# Shaping a minibinder for a DUF424 family protein

The target is a DUF424 family protein from Candidatus Aenigmatarchaeota archaeon.

Target sequence: MFVFKIYEQCNDVLLAIADSDIIGKTFEEGELSLAIDRAFYCGEKCSESDVAELIESATIVNASGNRIVSLLVERGFVDNKCVLKIGGLKHAQIVKIP

Starting binder: MKVFYLSEYFADGEKLDPDEIIEEISLYEEEAERLVLALLIDIIQYLRNKPEFAEKIFDGLEKRFKDNPKLYKLIRLYRAQFLSQ

Computed backbone of the complex, before any changes:
Amino acid sequence: MFVFKIYEQCNDVLLAIADSDIIGKTFEEGELSLAIDRAFYCGEKCSESDVAELIESATIVNASGNRIVSLLVERGFVDNKCVLKIGGLKHAQIVKIP
Amino acid sequence: MKVFYLSEYFADGEKLDPDEIIEEISLYEEEAERLVLALLIDIIQYLRNKPEFAEKIFDGLEKRFKDNPKLYKLIRLYRAQFLSQ
Repeated sequence: MFVFKIYEQCNDVLLAIADSDIIGKTFEEGELSLAIDRAFYCGEKCSESDVAELIESATIVNASGNRIVSLLVERGFVDNKCVLKIGGLKHAQIVKIP
Repeated sequence: MKVFYLSEYFADGEKLDPDEIIEEISLYEEEAERLVLALLIDIIQYLRNKPEFAEKIFDGLEKRFKDNPKLYKLIRLYRAQFLSQ
């Protein structure tokens, strides 16, 4: 189960999507810190079957969580080498460049 | 499709020069707005404990895009958000 919000700014559509069970947690490793803010990610719920359509309509995807990021890697939307790992949390941001 | 992450700019135990990050973004004139937005979001999310590094990136972005009123306003908005947290 995932939660997401869509933000429209200028000609861009930002999808902020996260695993629902990590909302409100903070992950730290060394000097990096990532808080999974409810205000940024927690809007609507969706399932794994909804993700491809959401990704296709977005120009920027900001994804936090081991489940959502693993799905993005498995589906070929992001290369595993581009996944940021902080304190056991996977995070990825996809920017579509034509 | 290009994937852009701050993690590609952090070396093992060493941090990249903010000027290098901004130069990389500057190569994408038509997509610069999208890349700047993505970078601003990453700064808000990752660099809460690294305000000096974040400040250098904000300074560089403001200098690089001072003649782009839309981006300049966006950069200043996110900078204000970062400082309020």

All structures and binding outcomes here are computed predictions, and none has been measured.

## The helix facing target Val95 and Leu34

With L35N, predicted affinity stands far below that of the starting design, which remains the current lead. Binder Leu35 rests against target Val95 and Ile97, whereas the asparagine variant finds no reliable placement. A polar amide probably suits these hydrophobic neighbours poorly.

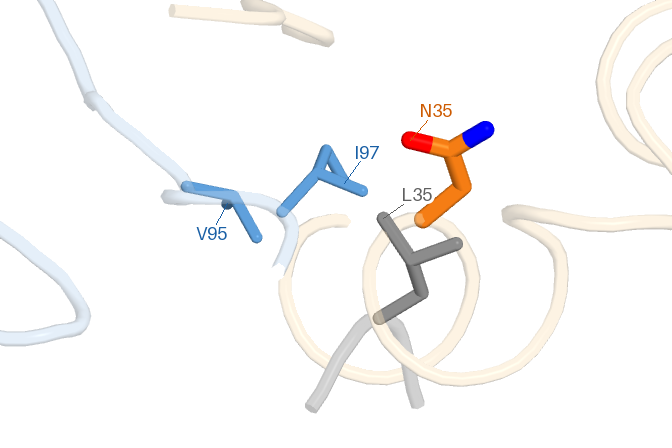
L35N beside target Val95 and Ile97, with the old side chain gray, the new one orange and target residues blue. Each close-up shows one of several predicted models, with close polar atoms joined by dashes; the description keeps to bonds found in a majority of the models.

With V3Y + Y46L, affinity is expected to increase greatly, and this variant becomes the current lead. Binder Tyr3 keeps valine's contacts with target Val78 and Cys82 and also reaches Ile94. Binder Leu46 retains the backbone hydrogen bond to target Ser33 and the packing against Leu34 and Leu84, but gives up Ile86 and His91. Broader hydrophobic coverage at position 3 may help, though neither swap is tested alone.

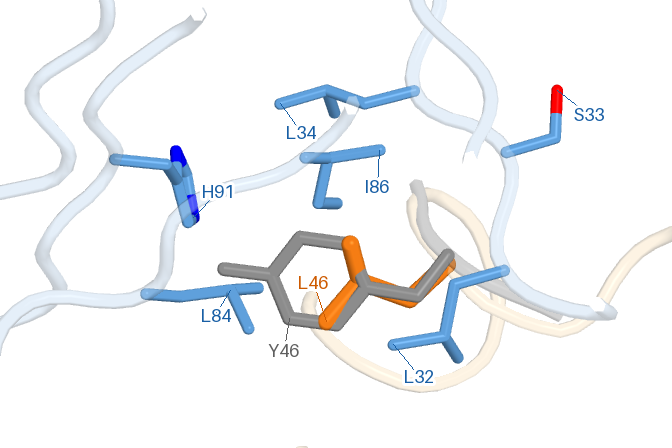
Y46L near target Ser33, Leu34, Leu84, Ile86 and His91.

L35S is predicted to destabilize the complex and is dropped. Where the binder's leucine covers target Val95 and Ile97, serine only grazes Val95. As with asparagine, the likely cost is lost nonpolar contact.

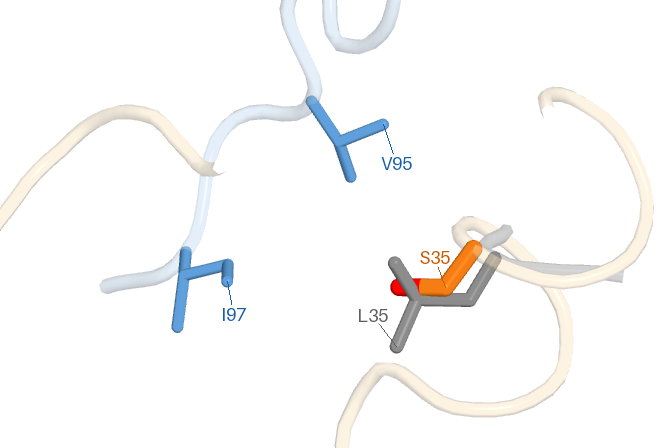
L35S beside target Val95 and Ile97.

## The first strand and the helix contacts

The computed verdict on Y5M + N49H is neutral, so the current lead stays. Binder Met5 still meets target Val78 and Cys82, but loses tyrosine's contact with Ala92 and its hydrogen bonds to the Cys82 and Gln93 backbone. Binder His49 settles against target Ser33, which asparagine only brushes.

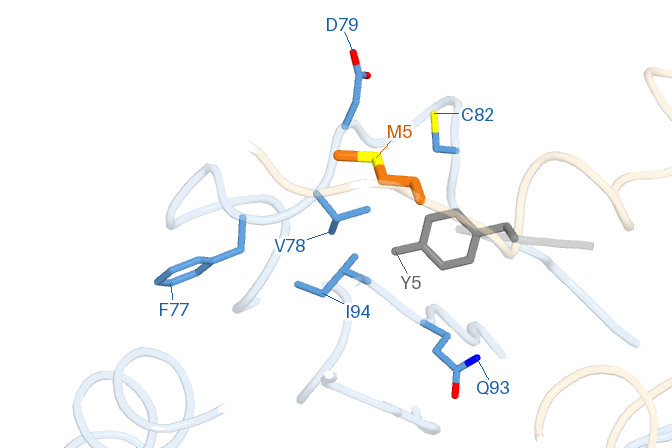
Y5M near target Val78, Cys82 and Gln93, with the old binder overlaid on the new pose.

The L35F + D42M variant is predicted to bind neither more strongly nor more weakly than the current lead, and is set aside. Binder Phe35 preserves the packing on target Val95 and Ile97, consistent with a need for hydrophobic bulk here. Binder Met42 trades a hydrogen bond with target Gln93 for packing against it.

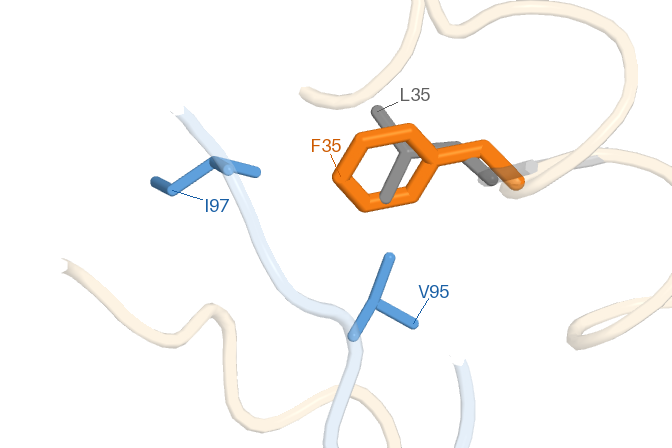
L35F beside target Val95 and Ile97.

After Y3L + Q45N, modelled affinity falls below that of the current lead, which is retained. Binder Leu3 touches target Ile94 and Lys96 but leaves Val78 and Cys82. Binder Asn45, shorter than glutamine, keeps target Leu34 but loses the hydrogen bonds to Tyr41 and Asn62. Either loss could be responsible.

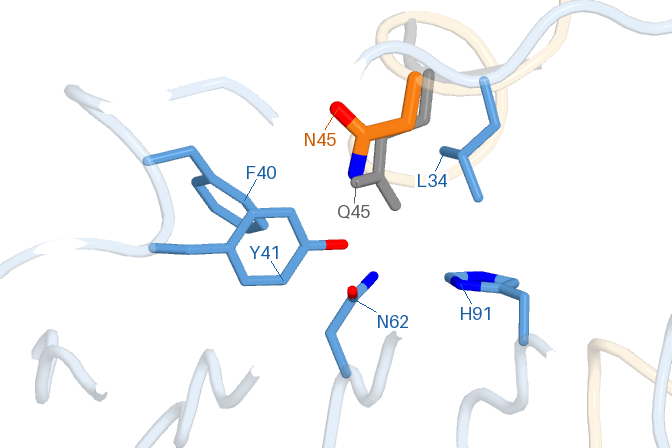
Q45N near target Leu34, Tyr41 and Asn62.

With Y5I + I44N, predicted affinity stays about the same, and neither swap is kept. Binder Ile5 holds target Val78 and Cys82 without tyrosine's hydrogen bonds. Binder position 44 makes no lasting target contact with either side chain.

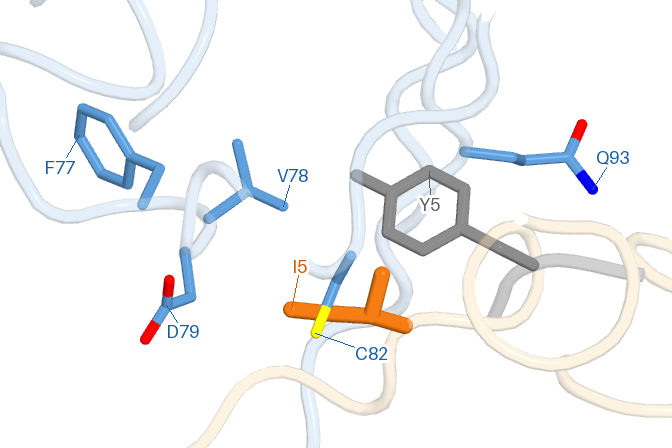
Y5I near target Val78, Cys82 and Gln93, with the old binder overlaid on the new pose.

Y5I alone leaves the computed stability of the complex essentially unchanged, so the current lead stands. The isoleucine contacts only target Cys82, while binder Tyr3 picks up target Phe77. The hydroxyl of binder Tyr5 therefore appears dispensable.

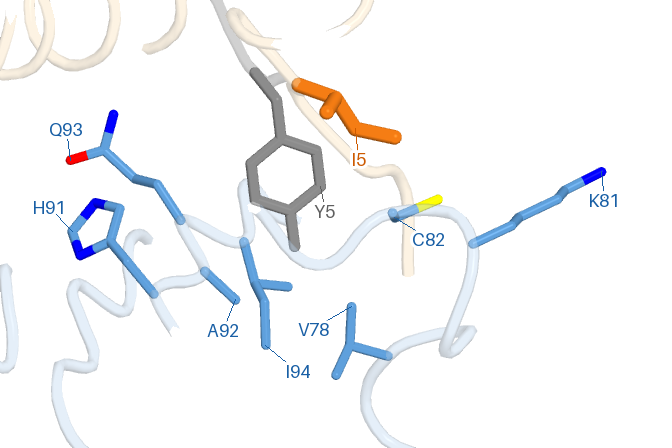
Y5I near target Val78, Cys82, Ala92 and Gln93.

## Polar contacts and backbone pairing

D42E + K50H is predicted to be beneficial and becomes the current lead. Binder Asp42 hydrogen-bonds to target Gln93; the longer glutamate bonds to His91 instead and packs against both. Binder His50 stays against target Glu31 but gives up lysine's salt bridge. Glutamate's reach may explain the gain, but the swaps are not separated.

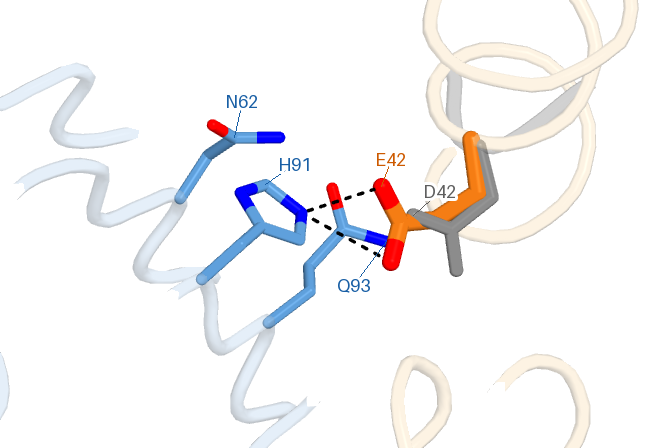
D42E near target Asn62, His91 and Gln93.

The L39R variant is modelled as a much weaker binder and is discarded. Binder Leu39 only skims target Gln93, and arginine makes no persistent contact. Yet the pose shifts, and binder Lys2 loses its backbone bond to target Ile97. Direct contacts explain little here; the charge may disturb the binder's own packing.

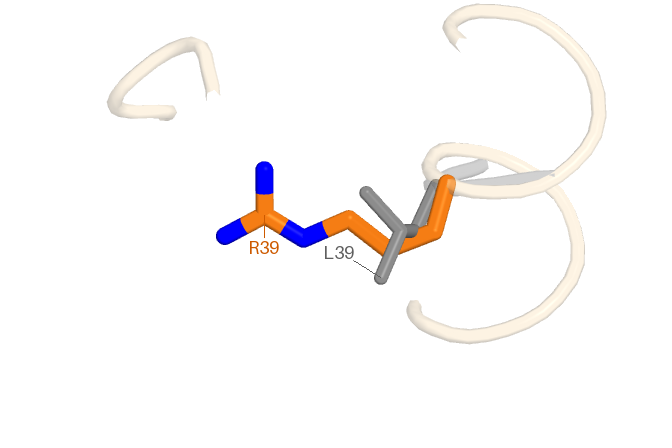
L39R, with no target residue close enough to be drawn.

Predicted affinity after F4Y + L6M lies far below that of the current lead, and both swaps are left behind. Binder Phe4 and Leu6 form backbone hydrogen bonds with target Val95 and Gln93, respectively, and Phe4 also packs on target Ile97. The variant has no dependable pose. Either new side chain might upset this pairing.

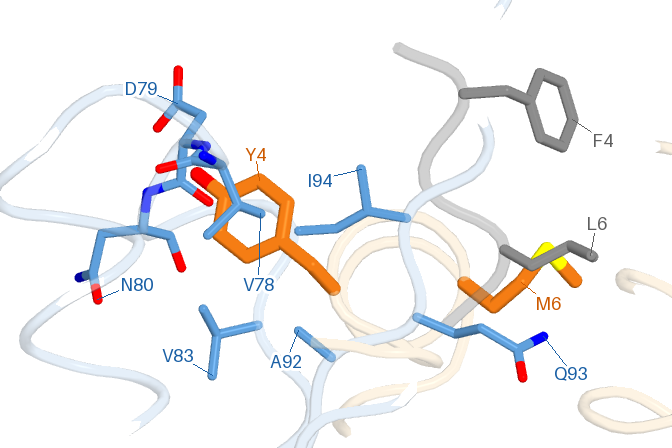
F4Y + L6M near target Ala92, Gln93 and Ile94, with the variant overlaid on the earlier design's pose.

With K2E + L46W, affinity is expected to decrease sharply, so the current lead holds. Binder Lys2 pairs with the backbone of target Ile97, and binder Leu46 with that of target Ser33, beside Leu34 and Leu84. The variant cannot be placed with confidence. Charge reversal or tryptophan's bulk could be responsible, although tyrosine fits position 46 in the starting design.

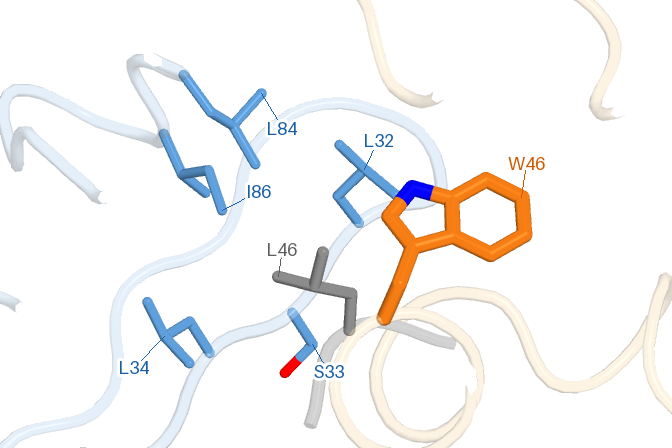
L46W near target Ser33, Leu34 and Leu84, with the variant overlaid on the earlier design's pose.

## The loop and the hydrophobic surfaces

G13I is predicted to stabilize the complex and is carried forward as the current lead. Binder Gly13 has no regular target contact, and isoleucine only brushes target Glu31 and Leu32. So little contact hardly explains the gain; a stiffer loop is one possibility.

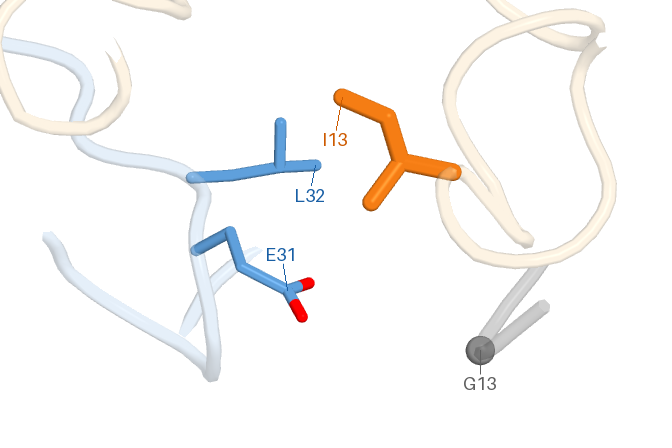
G13I near target Glu31 and Leu32, with the old binder overlaid on the new pose.

F4Y + L35S is predicted to be strongly detrimental and is not kept. The pose moves, and binder Tyr4 merely grazes target Gln93, losing phenylalanine's backbone bond to Val95 and contact with Ile97. Binder Ser35 scarcely reaches target Val95 and Ile97. L35S alone already lowers predicted affinity, so F4Y's share is uncertain.

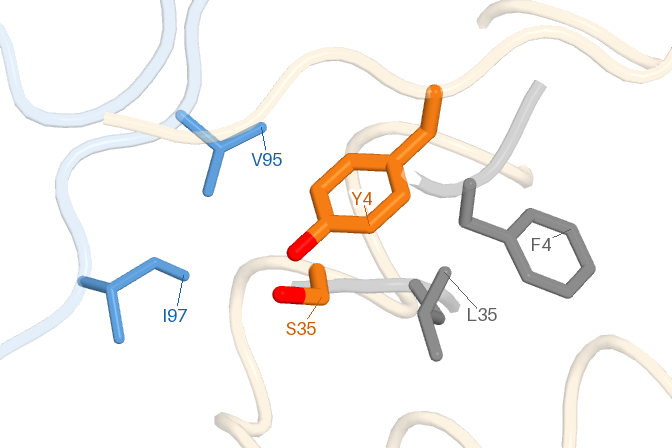
F4Y + L35S near target Val95 and Ile97, with the old binder overlaid on the new pose.

The Y5I + L37W variant is the stronger predicted binder and becomes the current lead. Binder Ile5 keeps target Val78 and Ile94 but loses Cys82 and a hydrogen bond to the Phe77 backbone. Binder Leu37 touches only target Ile60, whereas tryptophan also spreads across Tyr7, Glu8, Gln9, Asp12 and Leu14. Since Y5I alone is neutral in an earlier design, the broad indole ring is the likelier source of the gain.

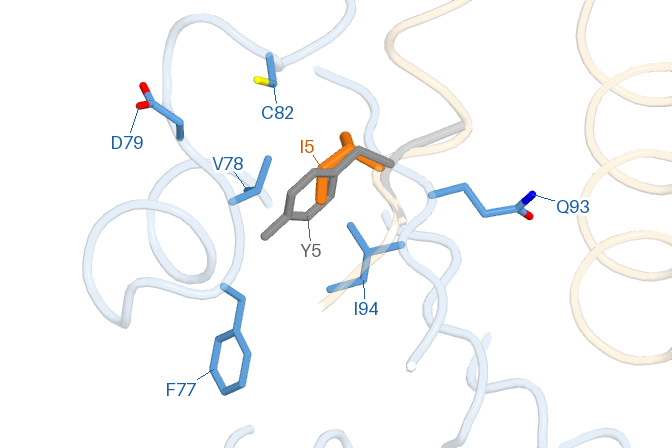
Y5I near target Phe77, Val78, Cys82 and Ile94.

## Contacts with target Cys82 and Gln9

After E8A + L74M, computed affinity is level with that of the current lead, which stays. Binder Ala8 meets target Cys82 as glutamate does, while binder Met74 loosens leucine's contact with target Gln9.

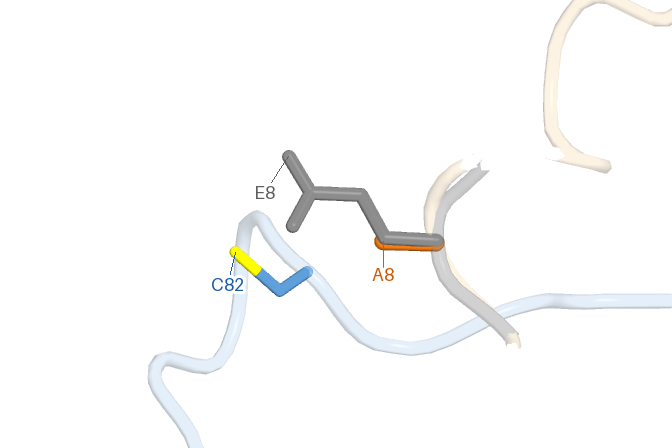
E8A beside target Cys82.

With L74M alone, predicted affinity hardly moves, and the swap is dropped. Methionine again only skims target Gln9, suggesting that this contact contributes little.

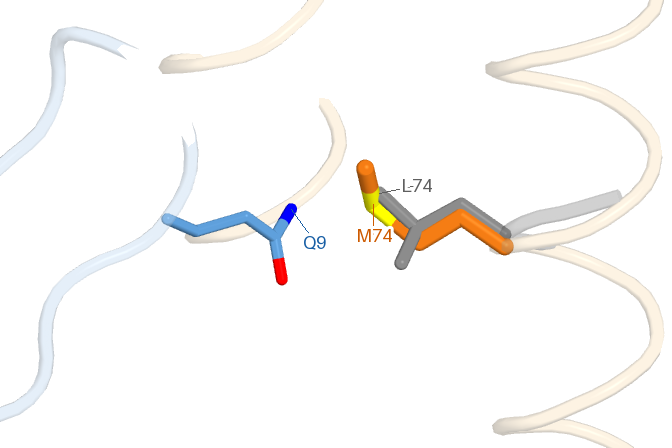
L74M beside target Gln9.

E8A + E30D leaves the modelled complex about as stable as before and is not adopted. Binder Ala8 keeps target Cys82, and neither acidic residue at binder position 30 engages the target consistently.

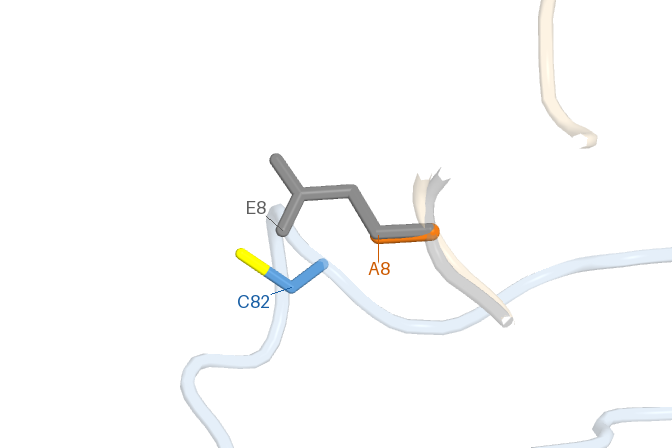
E8A, from the E8A + E30D variant, beside target Cys82.

The predicted effect of E8A alone is negligible, so the current lead is unchanged. Contact with target Cys82 survives, implying that the binder's carboxylate is unnecessary here.

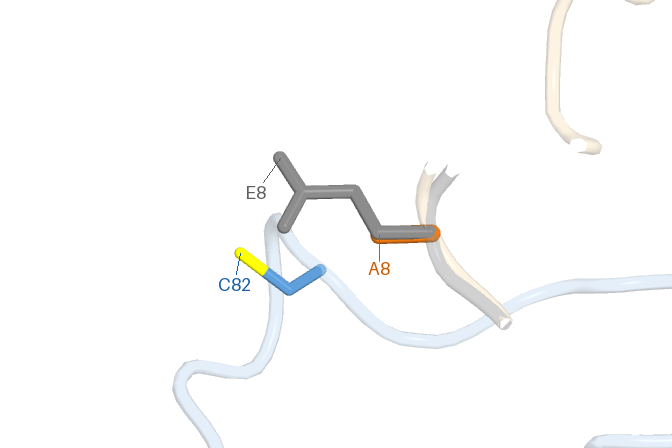
E8A on its own beside target Cys82.

## The interface as a whole

The best design carries V3Y + Y5I + G13I + L37W + D42E + Y46L + K50H. It has a confidently modelled interface and is predicted to bind far better than the starting design.

Final binder: MKYFILSEYFADIEKLDPDEIIEEISLYEEEAERLVWALLIEIIQLLRNHPEFAEKIFDGLEKRFKDNPKLYKLIRLYRAQFLSQ

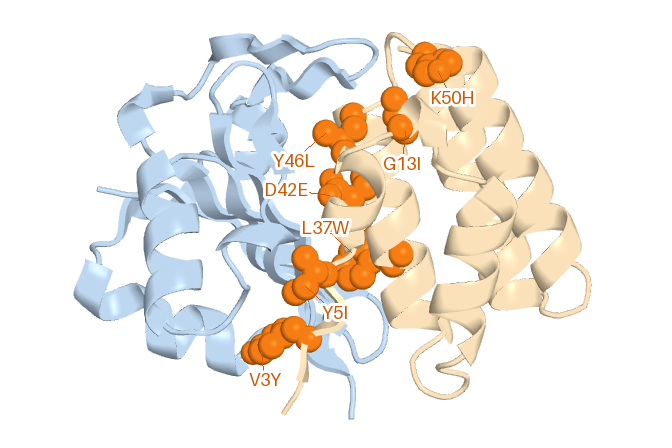
The final complex, with the target pale blue, the binder pale orange and side chains that differ from the start as orange spheres.

The predictions favor a binder whose first strand and adjoining residues pair with the backbone of target Gln93, Val95 and Ile97. Along that stretch, they favor tyrosine at binder position 3 and phenylalanine at 4, while position 5 accepts several hydrophobic side chains.

On the binder's helix, they favor leucine or possibly phenylalanine at 35 against target Val95, a broad aromatic at 37 over target Leu14 and Ile60, and leucine at 46 against target Leu34 and Leu84. Long polar side chains complete this face: binder Glu42 reaches target His91, and binder Gln45 reaches target Tyr41 and Asn62. Binder Arg34 keeps its salt bridge to target Asp12 but is never varied. Isoleucine is preferred to glycine at binder position 13, while positions 8 and 74 tolerate the swaps tried.

The predictions argue against small polar residues at binder position 35 and arginine at 39. They also suggest caution with F4Y, L6M, K2E, L46W, Y3L and Q45N, although these appear only in pairs, so their individual costs remain unknown.